Sequence changes in a minibinder against a DUF1488 domain-containing protein

The starting design was a 71-residue minibinder that lay against the strands and loops of its target, a DUF1488 domain-containing protein, using one loop and its second and third helices. All structures were predicted, and each outcome came from comparing computed interfaces rather than from measurement.

Target sequence: MTLSFPNPARSYDESKRRVRFLGHDGMFEVRFFVAAEVLSSNLVERTAVSDDYLASFDALRPKILKAAQAAYKAKNAQSIMLDLENFK

Starting design: VLAEIFRLLDDSDPDDALFRIEDMRQHADSYRRQAREVLRRGDASAREREYAERRLRALELIELEERAARR

The two are predicted to dock like this:
Amino acid sequence: MTLSFPNPARSYDESKRRVRFLGHDGMFEVRFFVAAEVLSSNLVERTAVSDDYLASFDALRPKILKAAQAAYKAKNAQSIMLDLENFK
Amino acid sequence: VLAEIFRLLDDSDPDDALFRIEDMRQHADSYRRQAREVLRRGDASAREREYAERRLRALELIELEERAARR
């Protein structure tokens, strides 16, 4: 598995309540999403804004990337959604 | 031009597509080099070649869209 994450960019999708980011398996792009509920364990959701979810993503990034690697190994899809199940 | 880029990316959500377009813009030289190397190899699979051709076309269209926007 050569999944890497050379671009640290991420962006919050408020309407779908998930953070998007990208990984690469060689030349193949893999689209990743993290559900807001994964990120919200440290947040007061009533007052949480986009920057709060992005900050939570950044704080959890090592765990998120580890979960992304595991999910990709198991599924090997080009679009992968990470939810609470992926972080047990 | 933009509609063709979205078709090449095969995304159902334009905000997801725009995110990927920005990534390709920021790292265009690296993506272009990688795709050209795949097409140069004699042992690339049909899937790999098709993906590489699609990537090069998308990068080309992104550059054209940027030029048009500057006008």

The binder's acidic D11, D13 and D16 faced basic target residues. Along helix 2, F19 lay across the target's strands, D23 and H27 met target N7, and Y31 met target H24. Helix 3 covered target M27 and F28. Each trial was compared with the parent sequence, the best design up to that point.

In trial 1, introducing D11W+D13Y+E48D produced a large loss in predicted binding. Aromatic rings replaced loop carboxylates that had paired with target R31 and K16, and E48, which had rested on target F28, was shortened. The variant could not be placed reliably, but lost charge pairing was a plausible cause.

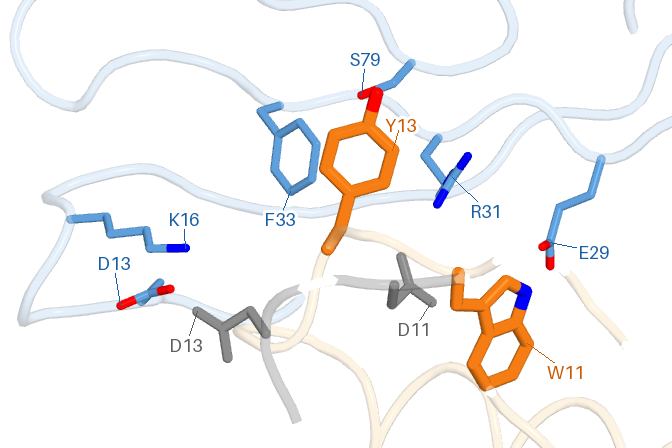
D13Y and D11W laid onto the parent's pose near target D13, K16 and R31, with old side chains gray, new ones orange and target residues blue. Only one of the repeated predictions is pictured each time, with dashes for its possible hydrogen bonds; the text follows the consensus of the predictions, so the two can differ.

In trial 2, D16W+D23T+A52F lowered predicted affinity. D16 had formed salt bridges with target R18 and R20, which tryptophan cannot do. D23 had hydrogen-bonded to target N7, and the small A52 had fitted against target M27. No dependable pose emerged to show which change mattered.

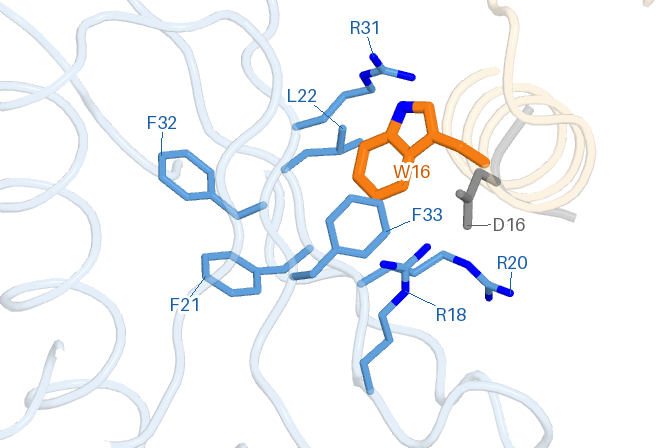
D16W near target R18, R20 and F33.

In trial 3, D16R+Q34R+Y51E was predicted to bind far more weakly than the parent sequence. Its placement was uncertain, but arginine at 16 would probably repel target R18 and R20. The other changes replaced a glutamine bonded to the backbone of target G26 and a ring covering target M27 and F28.

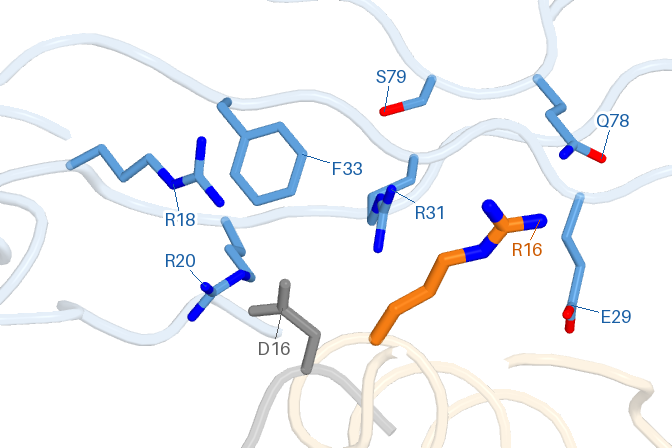
D16R near target R18, R20 and F33.

In trial 4, the computed effect of D11Q+F19Q on binding was strongly unfavorable. F19 had nestled among target A9, R10, S11, R20, F21 and L22, and D11 had paired with target R31. Glutamine offers neither a broad nonpolar face nor a charge, which may explain why no reliable complex was found.

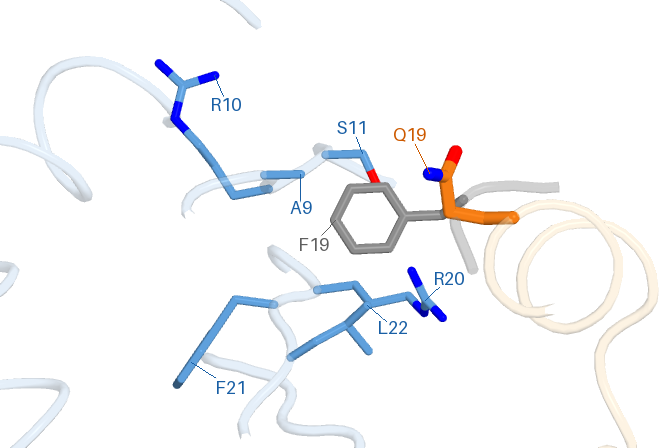
F19Q near target A9, S11 and L22.

In trial 5, making D16S+R20E in the parent sequence reduced predicted binding. Serine removed the charge facing target R18 and R20, while glutamate reversed the charge that had paired with target E29. Either could have cost attraction, although the new pose was unresolved.

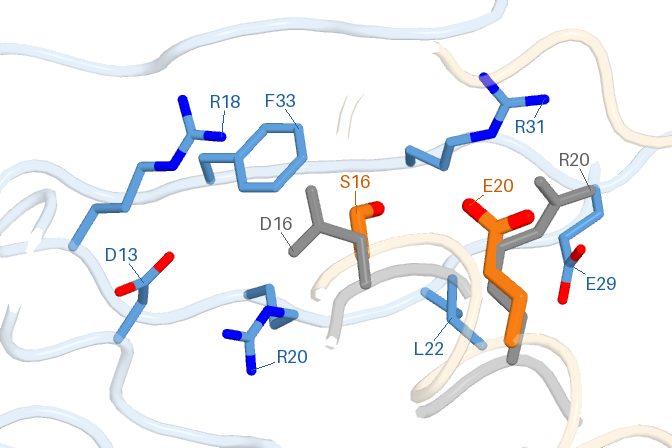
R20E and D16S near target R18, R20, E29 and R31.

In trial 6, the variant D13P+D16L+E48L lost predicted affinity. Nonpolar residues replaced the acidic partners of target K16, R18 and R20, along with the glutamate against target F28. Lost salt bridges were again a possible cause, but the model gave no trustworthy arrangement.

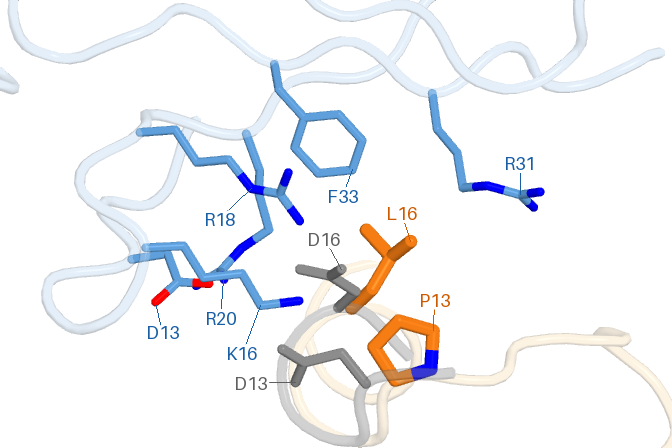
D16L and D13P near target K16, R18 and R20.

In trial 7, modelled binding of F19L+Q34N+R55H was far weaker than that of the parent sequence. Leucine might not fill the space of the F19 ring, and asparagine might not reach target G26, whereas R55 had only grazed target M27 and E29. The pose was uncertain and the effects inseparable.

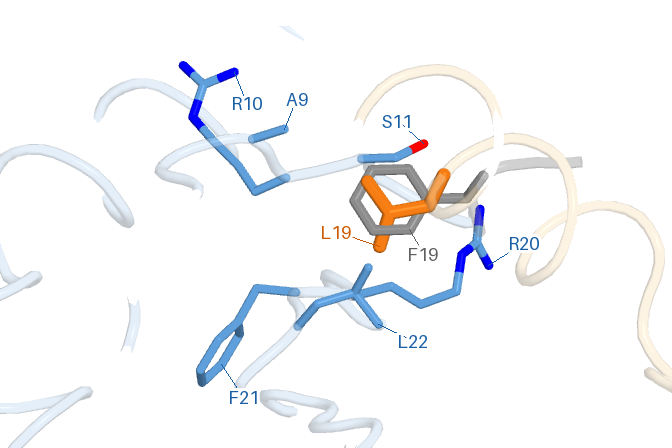
F19L near target A9, S11 and L22.

In trial 8, H27Y+A46E+E66A had a favorable effect on predicted binding and was carried forward. The longer tyrosine still lay against target N7 and added a hydrogen bond to the backbone of target P6. Elsewhere, R55 bonded to target H24 and E48 reached target M27, while Q34 left target G26 and M27. Positions 46 and 66 made no lasting contact, so Y27 was the likeliest contributor, though it was not tested alone.

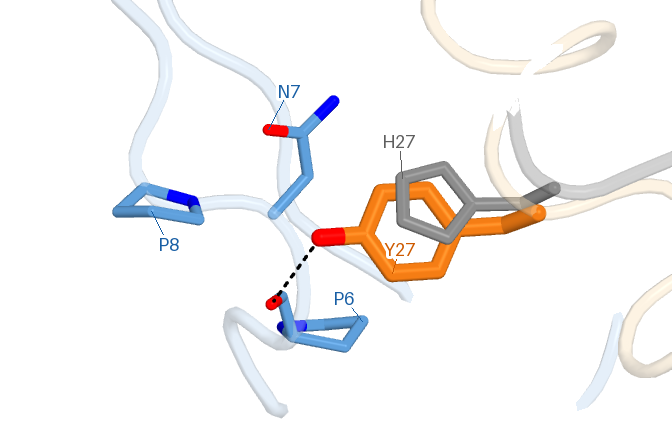
H27Y beside target P6, N7 and P8.

In trial 9, adding S12D+R71Q produced a gain in predicted binding, and both changes were kept. Neither loop position engaged the target steadily before or after, so contacts did not explain the gain.

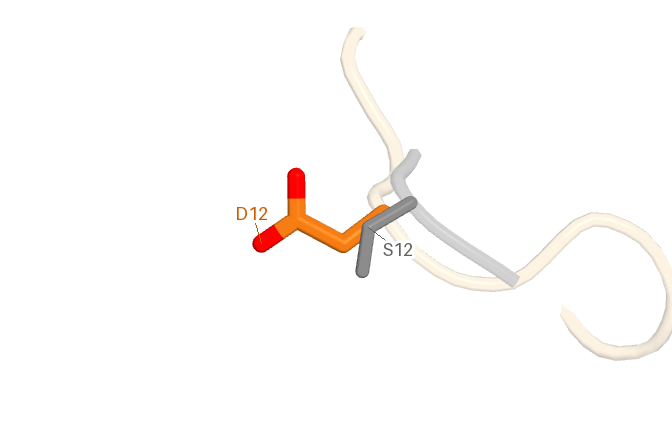
S12D, with no target residue close enough to draw.

In trial 10, R20L+Y27E+Y31F sharply lowered predicted affinity. L20 still touched target L22 and E29 but could form no salt bridge. E27 moved from target N7 to H24, and F31, lacking a hydroxyl, lost its hydrogen bond to target H24. New contacts, including hydrogen bonds to target N7, H24 and R31, apparently did not compensate.

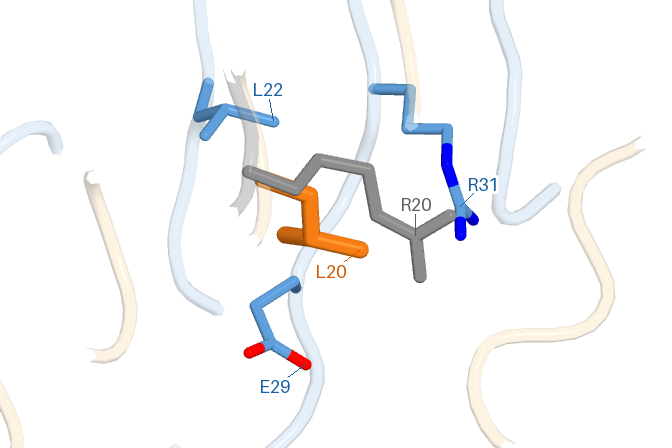
R20L near target L22, E29 and R31.

In trial 11, Q26H+E48I+Y51M was expected to bind more weakly than the parent sequence. I48 and M51 still covered target M27 and F28, but the hydrogen bond from Y51 to the backbone of target E29 disappeared, as did position 26's glancing contact with target N7. Nonpolar contact alone may have been insufficient here.

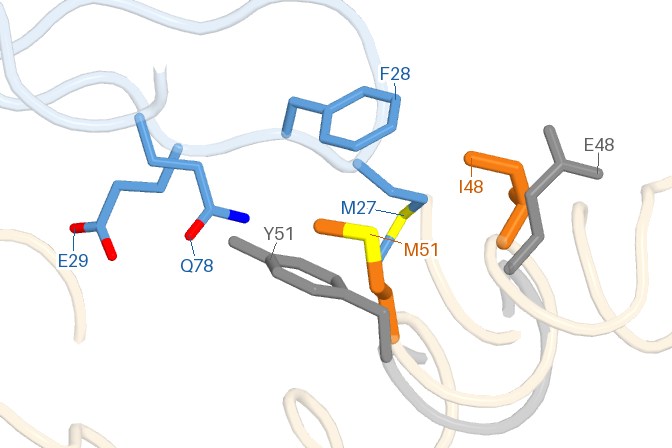
Y51M and E48I near target M27, F28 and E29.

In trial 12, the predicted effect of V1L+D43S+E60D on binding was favorable, and this variant became the parent sequence. None of these positions held a steady target contact, and binder R47 lost its contact with target F28, leaving the gain unexplained.

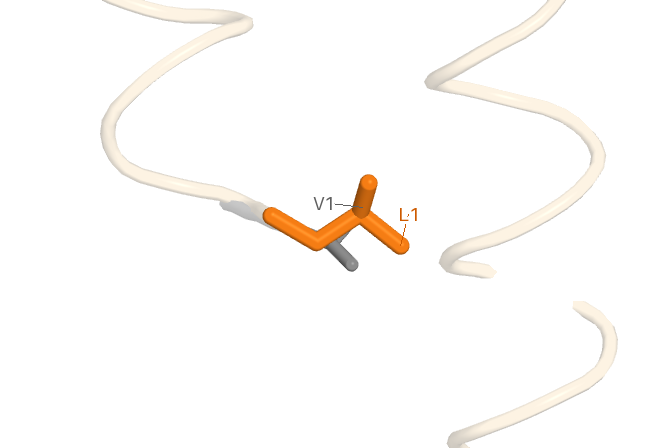
V1L, with no target residue close enough to draw.

In trial 13, introducing D15A+M24Q+E63A caused a large loss in predicted binding. Position 15 only brushed target R20 before and after, position 63 had no steady partner, and Q24 gained a marginal contact with target E29. These small differences did not account for the loss.

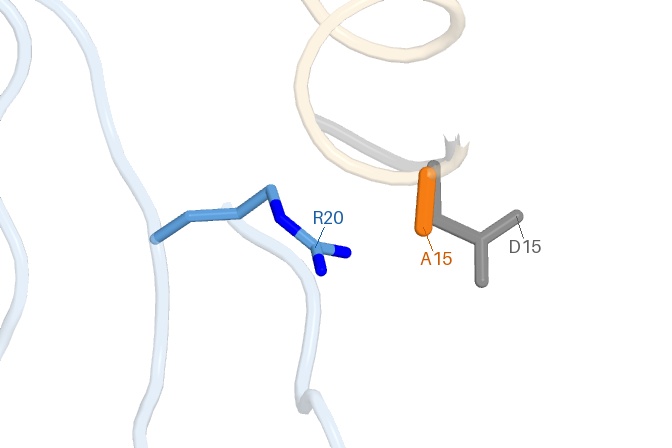
D15A near target R20.

In trial 14, the variant D11E+M24Q showed a steep fall in predicted affinity. The longer E11 kept the salt bridge with target R31, and Q24 again skimmed target E29. Helix 3 even gained contacts with target M27 and F28, so the interface offered no clear cause.

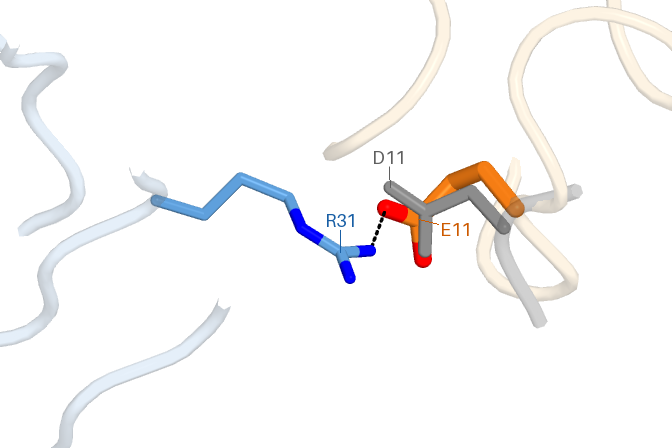
D11E near target R31.

In trial 15, D11E+D15A was about equivalent to the parent sequence in predicted binding and was not adopted. Glutamate preserved the pairing with target R31, and alanine, like aspartate, only brushed target R20.

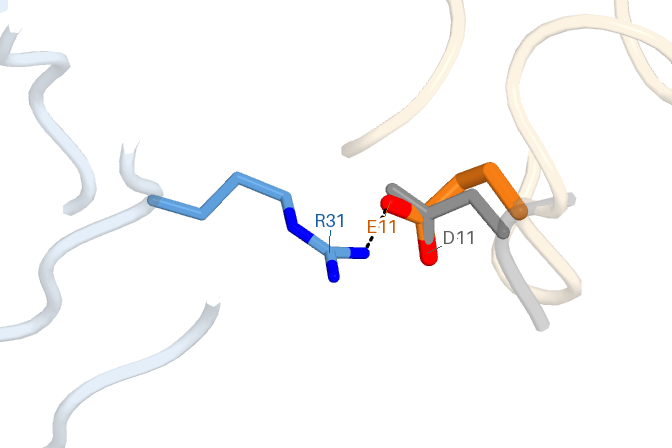
D11E beside target R31.

In trial 16, the computed effect of D11E+D15A+M24Q on binding was strongly unfavorable. Contacts resembled those of trial 14, but the only sequence difference from trial 15 was M24Q, isolating it as the harmful change. Since M24 had no steady target contact, its nonpolar side chain may have supported helix 2 within the binder's own fold.

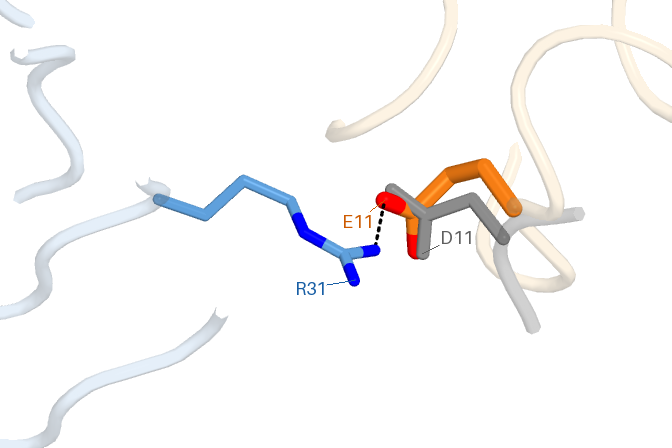
D11E with target R31.

In trial 17, placing D11E+D23Q in the parent sequence reduced predicted binding. E11 still paired with target R31, and Q23 retained contacts with target N7 and L22 while removing a like charge near target E29. However, binder R20, Y27 and Y31 lost packing against target E29, N7 and H24, respectively, and Y31 bonded to target E29. The longer glutamine may have shifted helix 2, though it was not tested alone.

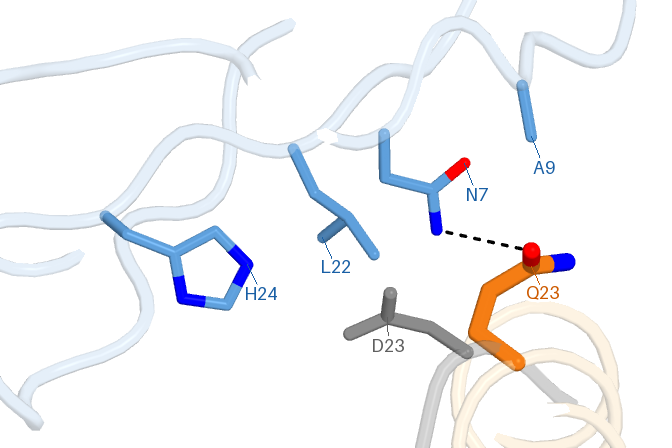
D23Q near target N7, L22 and H24.

The best design came from trial 12. It carried V1L+S12D+H27Y+D43S+A46E+E60D+E66A+R71Q, had a confidently modelled interface, and was predicted to bind far better than the starting design.

Final design: LLAEIFRLLDDDDPDDALFRIEDMRQYADSYRRQAREVLRRGSASEREREYAERRLRALDLIELEARAARQ

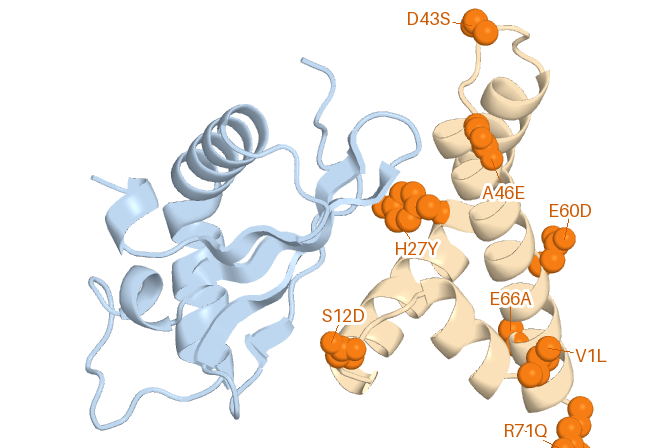
The final complex, with the target pale blue, the binder pale orange and side chains differing from the start as orange spheres.

Overall, the predictions favored acidic side chains at binder positions 11, 13 and 16, facing target R31, K16, R18 and R20. Along helix 2 they favored phenylalanine at 19 across the strands, arginine at 20 opposite target E29, aspartate at 23 and tyrosine at 27 beside target N7, and tyrosine at 31 against target H24, which binder R55 also reached. At target M27 and F28 they favored tyrosine at 51, which combined packing with a hydrogen bond to the neighboring backbone. Most of these preferences were inferred from combined changes. The predictions argued against removing or reversing the paired charges, replacing the interface rings with nonaromatic side chains and, most clearly, exchanging methionine for glutamine at 24, a position that mattered without steady target contact.